# Reviewing a nanobody against a winged helix-turn-helix regulator

A tryptophan on a helix, with leucines and arginines around it, is the most distinctive residue of this site. The target is a winged helix-turn-helix transcriptional regulator from the Terrabacteria group, and the binder is a 120-residue nanobody.

Target sequence: MGANANAESAAAVVDRGLRALADGNRRAILAAVRDEPRAVGELAGTLALSQQVVSHHLRVLRDAELVEETRDGTRHLFAVRTDGLVAVRDYLDRFWPTHLARLKAAVEGGARNRGGDPAHEHGDGDASAGRGHPRA

Starting binder: EVQLVESGGGLVQPGGSLTLSCAASGSTFLLILMAWYRQAPGKKRELVAGINRSGNAQYMDSVKGRFTISRDNAKNSVYLQMNSLRAEDTAVYYCAAIDLLRLDFEVSYWGQGTLVTVSS

The two are predicted to dock like this:
Amino acid sequence: MGANANAESAAAVVDRGLRALADGNRRAILAAVRDEPRAVGELAGTLALSQQVVSHHLRVLRDAELVEETRDGTRHLFAVRTDGLVAVRDYLDRFWPTHLARLKAAVEGGARNRGGDPAHEHGDGDASAGRGHPRA
Amino acid sequence: EVQLVESGGGLVQPGGSLTLSCAASGSTFLLILMAWYRQAPGKKRELVAGINRSGNAQYMDSVKGRFTISRDNAKNSVYLQMNSLRAEDTAVYYCAAIDLLRLDFEVSYWGQGTLVTVSS
């Protein structure tokens, strides 16, 4: 029995995670740390962002419990927190199976070969996640 | 990174059955949707069936009632049971996965494919 100190319902935790994932730069950061921890400087270089912007995004991700900071000697590294992401994944799972047309469209988009600009396709204007429109 | 490996393809007579398997490895905890696609010679790759983590499945009309998709989250595997096979089911079958970080429903990972041939 986990006592969230009257602090947050499970819905509030998931809501903060969803808001954190709505930003394309934050999704890019999560993708970059998915398999191994990375430092702010590495992320800034990879994403072509200032270290200040990356640090801000990491703070939002950490507050949403999607990343955690670890130390490797003098380096401060950031890694994904699987528990936080699993919670969001499981919440969203309830909405995805109603979108057969989107699954069909994924092939049409993929067939167009998206080997272009990596900075790029972060779901701006996408009608999916975060909006919570449970379509019948 | 996630890797998908298909198996189970082969030569089968019309009316026959075949089970395809797809094993996922790597950081699979972010996978939300898994699907089977197929590509017949000279045609575009097309969706066959998809399934979410809870086991809710959806099928294209051309295979509904003949094919069954299922998944085993503990084994990180997805399966396609194909019954009453027809010549038009001949294709390379691809396993596909959609990742939580891809909120636009674009396929994040493709397998290499497994060939199914239904000889008439």

Numbering runs sequentially along each chain and follows no antibody scheme. Every structure and outcome here is a computed view of the interface, and none comes from an experiment.

At the start, the binder's CDR1 and CDR3 both reach target W96 and R34, CDR2 hydrogen-bonds to target D93, and framework residues cover target V107. Each candidate makes one or more swaps in the parent, the best design so far.

## S54K/E106W

Binder S54 in CDR2 hydrogen-bonds to target D93 through backbone and side chain, while E106 in CDR3 forms a salt bridge with target R114. The S54K/E106W variant underperforms the parent in predicted binding and is dropped.

K54 only grazes target D93, and binder N52 and R53 also lose contacts there. W106 lies against target A106 and G109. Lysine probably fits the tight bonding around the aspartate less well than serine, though the lost salt bridge could matter as much.

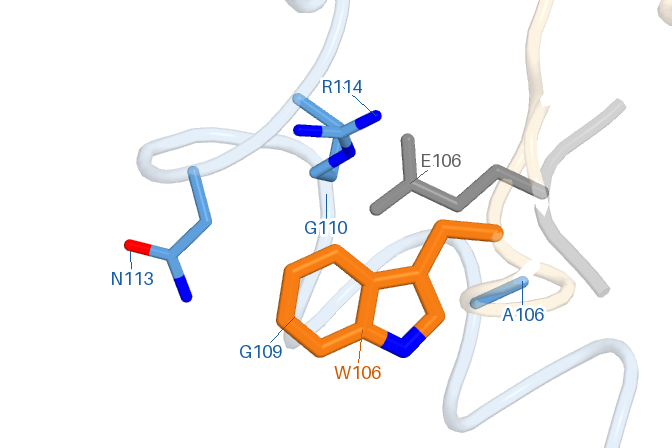
E106W, with the old side chain in gray, the new one in orange, and target residues including A106, G109 and R114 in blue. Dashes in these pictures mark polar contacts in a single prediction; only those that persist from model to model count as bonds in the text.

## L103Q/F105L

In CDR3, binder L103 rests on target R27 and W96, and binder F105 on target W96, H99 and R102. Consider the two swaps together: they are predicted to hurt binding, so the parent stays.

The pose shifts, with Q103 hardly reaching target R27 and L105 keeping only target H99. A polar amide and a smaller side chain likely cover the surface around the tryptophan less well.

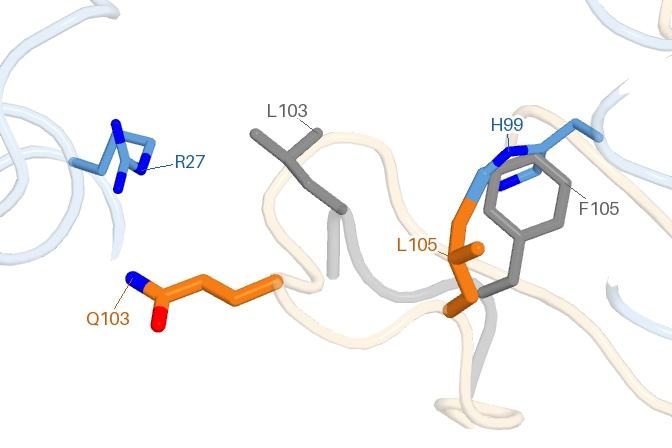
F105L and L103Q beside target R27 and H99, with the old binder laid onto the new pose.

## L101Y/L103H

Binder L101 sits against target L30 and A31, and binder L103 against target R27 and W96. This CDR3 pair greatly weakens predicted binding and is discarded.

No reliable pose emerges, so there are no new contacts to read. Rigid, partly polar rings may fit poorly where the leucines lie.

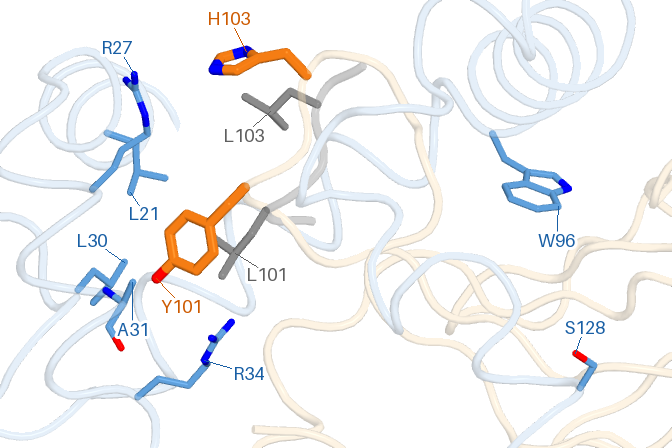
L101Y and L103H with target residues including R27, L30, A31 and W96.

## L101G/F105Y

These CDR3 swaps remove the side chain touching target L30 and A31 and add a hydroxyl to the ring touching target W96, H99 and R102. The variant's predicted binding falls far below that of the parent, which stays.

The binder cannot be placed with confidence. Glycine could cost both packing and loop rigidity, but its effect cannot be separated from the tyrosine's.

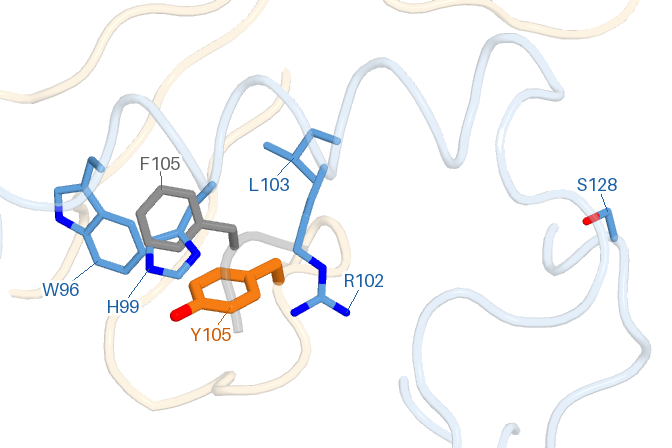
F105Y with target residues including W96, H99 and R102.

## Q58E/I98V/L103M

Binder Q58 in CDR2 touches target L100 and hydrogen-bonds to its backbone. In CDR3, I98 grazes target L103, while the binder's own L103 meets target R27 and W96. Taken together, the swaps help predicted binding, and this candidate becomes the parent.

E58 keeps the packing without the hydrogen bond, V98 has no steady partner, and M103 retains target R27. These contacts do not explain the gain. Added negative charge may suit an arginine-rich target, but no swap is isolated.

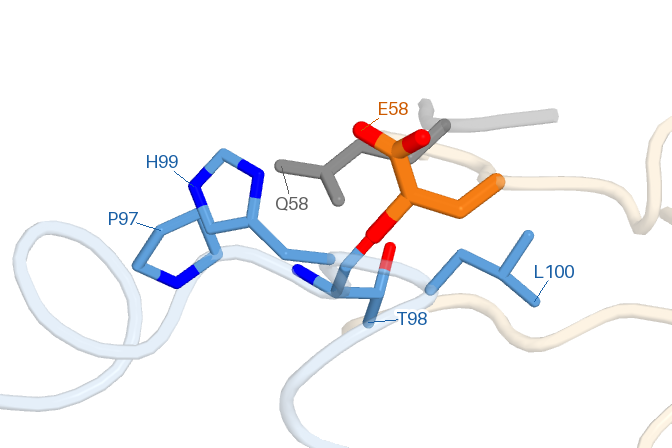
Q58E beside target P97, T98, H99 and L100.

## L31I/L33I

In CDR1, binder L31 brushes target R89, and L33 now rests on target L103. The paired isoleucine swaps leave modelled binding about as it is and are not kept.

In a shifted pose, I31 remains marginal and I33 spreads over target W96, H99 and L103. Similar size and hydrophobicity probably make the exchange neutral.

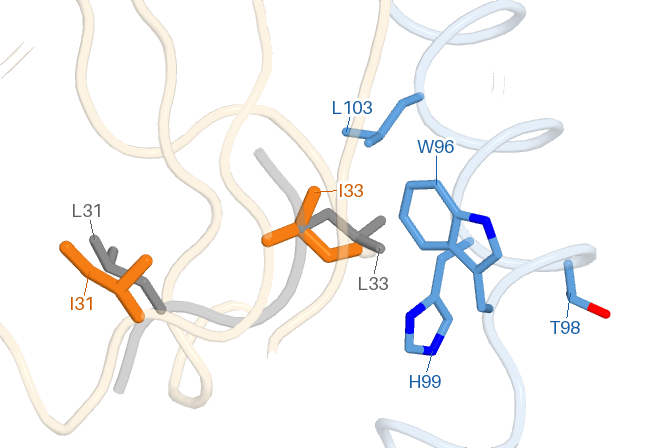
L33I and L31I with target W96, T98, H99 and L103.

## G50Y

Binder G50 in CDR2 makes only a glancing contact with target L103. The G50Y variant's predicted binding parallels the parent's, so glycine stays.

The ring reaches target P97, but the pose moves and binder E58 leaves target L100. The gain and loss may cancel.

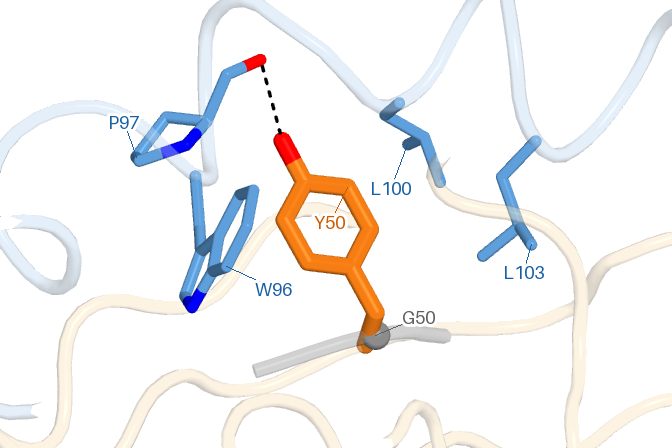
G50Y among target W96, P97, L100 and L103.

## F29M/F105L

Binder F29 in CDR1 covers target V80, T82 and L85 and makes a backbone hydrogen bond to target R89. In this parent, F105 in CDR3 just skims target A106. As for replacing both rings, it hurts predicted binding, and the parent stands.

M29 keeps only the backbone bond, L105 finds no lasting contact, and binder M103 leaves target R27 as the pose shifts. Lost hydrophobic packing is a plausible cause, although binder L101 gains some elsewhere.

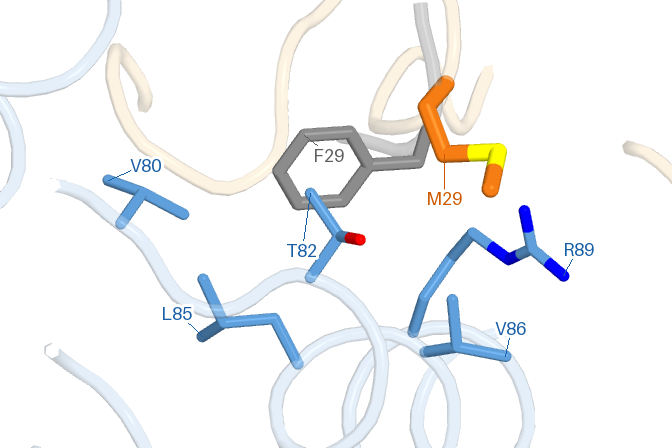
F29M with target V80, T82, L85, V86 and R89.

## L30N/Y59L

Binder L30 in CDR1 lies against target R34 and L85, while Y59 in CDR2 scarcely meets target L100. L30N/Y59L in the binder sharply weakens predicted binding and is set aside.

The prediction settles on no dependable pose. Asparagine may be too polar beside target L85, or losing the tyrosine may disturb the nanobody itself.

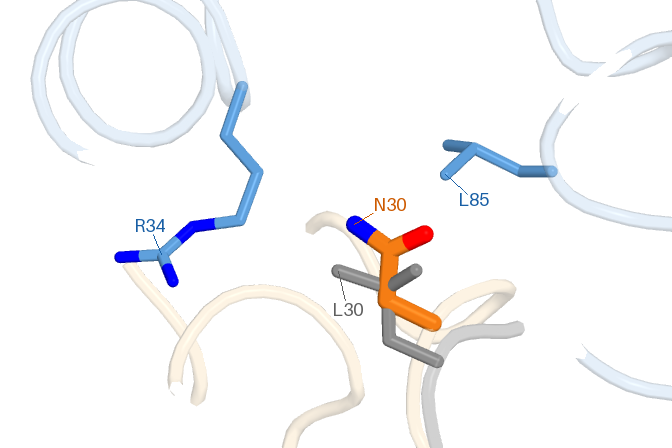
L30N beside target R34 and L85.

## R102P

Binder R102 in CDR3 has no stable target contact in the parent. The R102P variant outperforms the parent in predicted binding and replaces it.

P102 only brushes target R27 and R112. The pose shifts, binder F29 leaves target L85, and binder Y109 loses its hydrogen bond to target R34, so contacts do not account for the gain. Proline may stiffen the loop, and removing a positive charge near target arginines may ease repulsion.

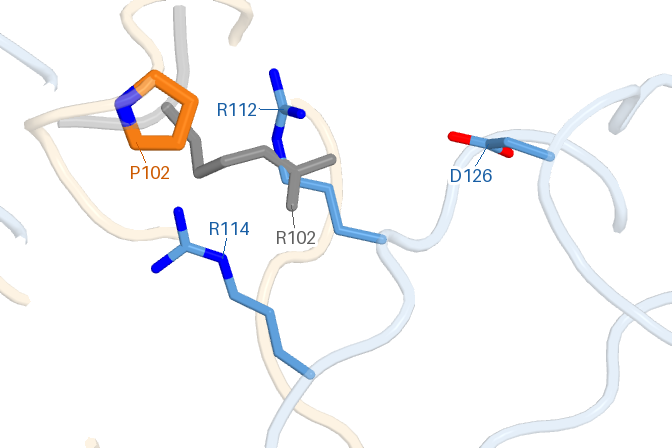
R102P with target R112, R114 and D126.

## N52L/L100N/Y109K

Binder N52 in CDR2 hydrogen-bonds to target D93 and touches target W96. In CDR3, binder L100 meets target V88 and R89, and Y109 leans on target R114. Consider the three swaps as a set: they badly hurt predicted binding and are dropped.

There is no trustworthy pose to inspect. Each swap is a possible cause, since leucine cannot make asparagine's side-chain hydrogen bonds, N100 puts a polar group at a packing position, and K109 brings positive charge toward arginines.

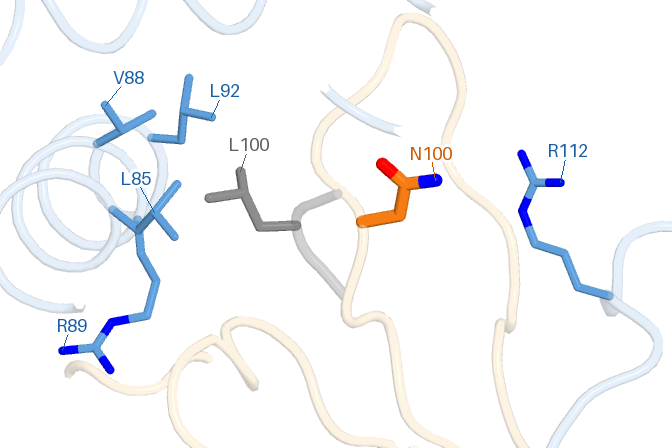
L100N with target residues including V88 and R89, the variant laid onto the earlier design's pose.

## S27R/F29E

In CDR1, binder S27 hydrogen-bonds to target R34 and D35, while F29 covers target V80 and T82 and holds its backbone bond to target R89. This pair strengthens predicted binding and is carried forward.

Binder R27 bonds to the backbone of target R34, and E29 keeps target T82 and the R89 bond. The pose shifts, bringing binder I32 onto target W96, binder D99 against target R34 and binder L100 onto target L85, while binder N52 loses a bond to target D93. The benefit may come from this reseating or from an acid near target R89, though no salt bridge appears there.

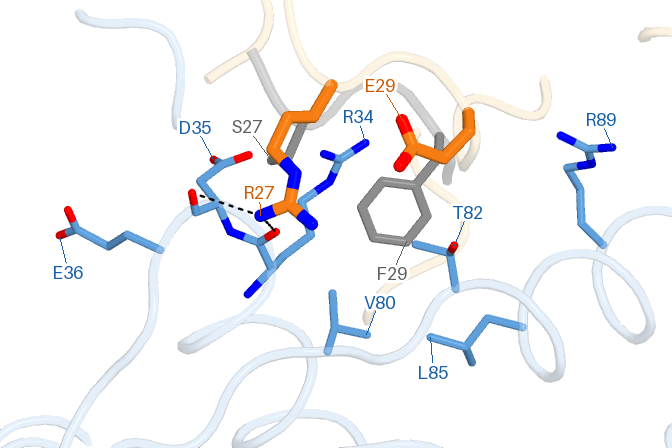
F29E and S27R with target residues including R34, D35, T82 and R89.

## L30W/L33Y

In CDR1, binder L30 touches target L85, and L33 touches target W96. The L30W/L33Y variant underperforms the parent by a wide margin in predicted binding and is rejected.

W30 spreads across target R34, V80, T82, L85, V86 and R89, and Y33 stays on target W96. However, binder Y37, V98 and L101 lose target V107, L103 and A31, respectively. The larger rings seem to lever other parts of the binder away.

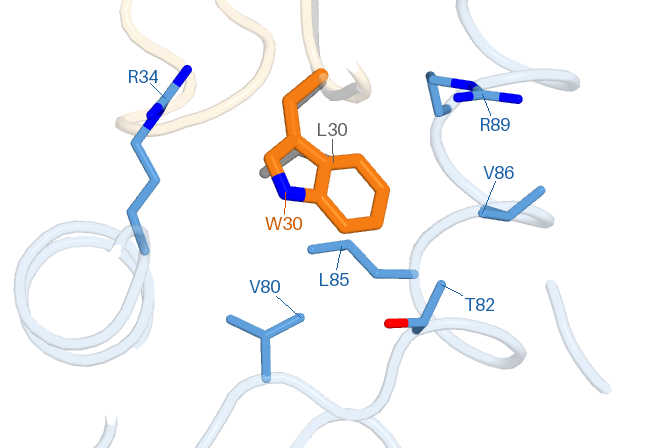
L30W with target residues including R34, T82 and L85, the old binder laid onto the new pose.

## L30W

This candidate changes only binder L30, the partner of target L85. On its own, the swap hurts predicted binding, so leucine stays.

W30 covers target V80, T82, L85 and V86, but the pose moves, parting binder L101 from target A31 and binder P102 from target R27. Bulk here apparently comes at the expense of CDR3. The loss is smaller than with L30W/L33Y, suggesting that L33Y adds harm in that pairing.

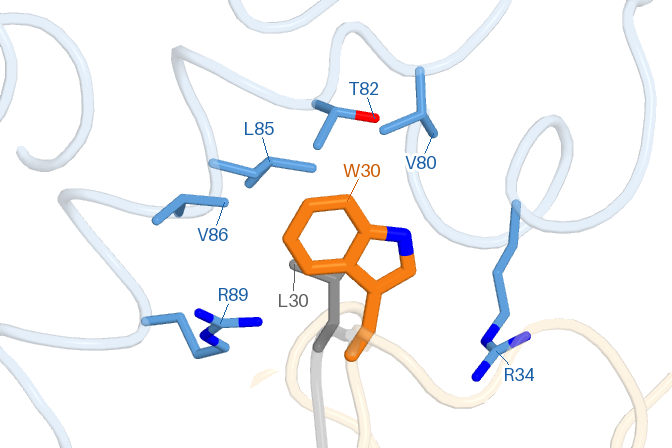
L30W with target residues including V80, T82, L85 and V86.

## R27K

Binder R27 in CDR1 hydrogen-bonds to target R34, including its backbone. R27K in the binder leaves predicted binding essentially unchanged, and arginine stays.

K27 keeps a backbone bond to target R34 and reaches the backbone of target D35. Either long, basic side chain seems able to donate a hydrogen bond to this loop.

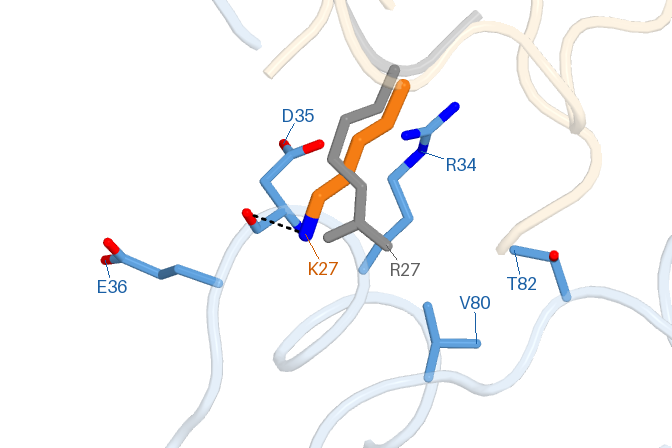
R27K with target residues including R34, D35 and E36.

## L30Y/L31I/F105I

In CDR1, binder L30 rests on target L85, and L31 skims target R34 and R89. F105 in CDR3 covers target W96, H99 and R102. The variant trails the parent in predicted binding and is not kept.

Y30 gains packing and a hydrogen bond to target T82, while I31 stays peripheral. In the shifted pose, binder I105 and I32 miss target W96, and binder P102 loses packing on target R27 and A31. A ring at position 30 may again unseat the binder, though losing the phenylalanine could also contribute.

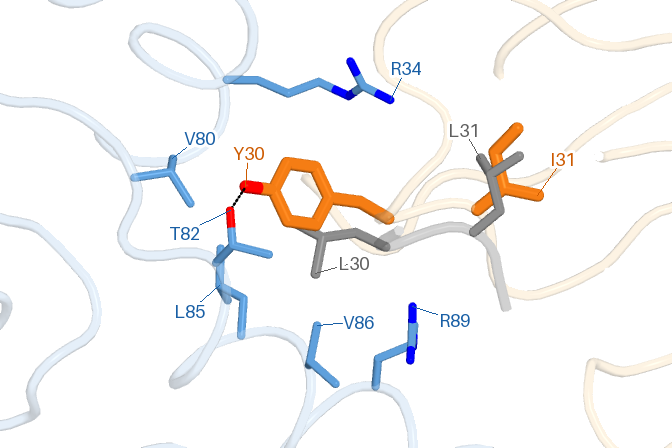
L30Y and L31I with target residues including R34, T82, L85 and R89.

## R27I/S108E/Y109F

Binder R27 in CDR1 and Y109 in CDR3 both hydrogen-bond to target R34, while binder S108 has no consistent partner. Taken as a group, these swaps hurt predicted binding, and the parent stays.

I27 keeps the backbone bond and touches target D35, F109 lies against target R34, and E108 forms a salt bridge with target R114. Binder N52 loses its bond to the backbone of target D93. The lost hydrogen bonds probably outweigh the new salt bridge.

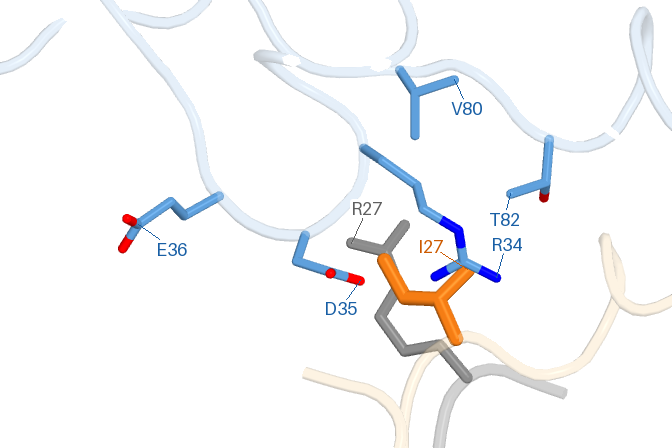
R27I with target residues including R34, D35 and E36.

## S27R/F29E/Q58E/I98V/R102P/L103M

The best design overall combines Q58E/I98V/L103M, R102P and S27R/F29E. Its predicted binding is far better than the starting binder's, with moderate confidence in the modelled interface.

Final binder: EVQLVESGGGLVQPGGSLTLSCAASGRTELLILMAWYRQAPGKKRELVAGINRSGNAEYMDSVKGRFTISRDNAKNSVYLQMNSLRAEDTAVYYCAAVDLLPMDFEVSYWGQGTLVTVSS

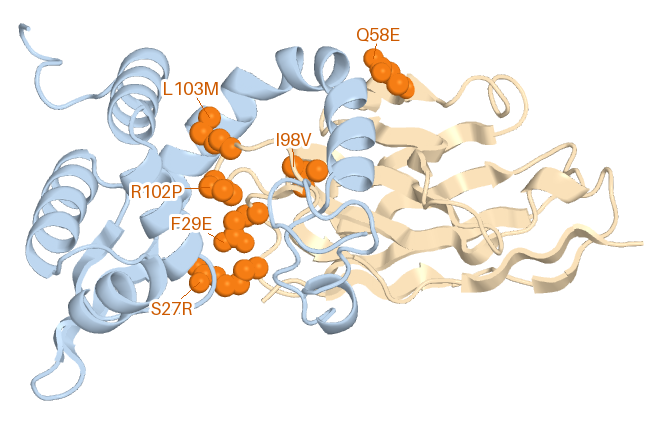
The whole final complex, with the target in pale blue, the binder in pale orange and the side chains that differ from the start as orange spheres.

## What this target wants

The predictions favor moderately sized hydrophobic side chains on the target's helices. Binder leucines 30, 100 and 101 gather on target L85, with L101 also reaching target L30 and A31, and binder M103 meets target L21 and R27. Binder I32, L33 and the aromatic F105 surround target W96, while framework Y37 and R45 cover target V107.

At the polar spots, they favor small hydrogen-bonding residues, binder N52 and S54, at target D93. Target R34 takes a salt bridge from binder D99 and hydrogen bonds from Y109 and from arginine or lysine at binder position 27. Proline is preferred to arginine at binder position 102, the only gain traced to a single swap. Glutamates at binder positions 29 and 58 are favored only as parts of combinations.

The predictions argue against a large ring at binder position 30, where extra local contact comes with losses elsewhere. Every candidate that replaces binder N52, S54, L100, L101 or F105, or puts a polar residue at binder position 30 or 103, also has weaker predicted binding. Those swaps always come with others, so their individual costs are uncertain, but the safer course is to avoid them.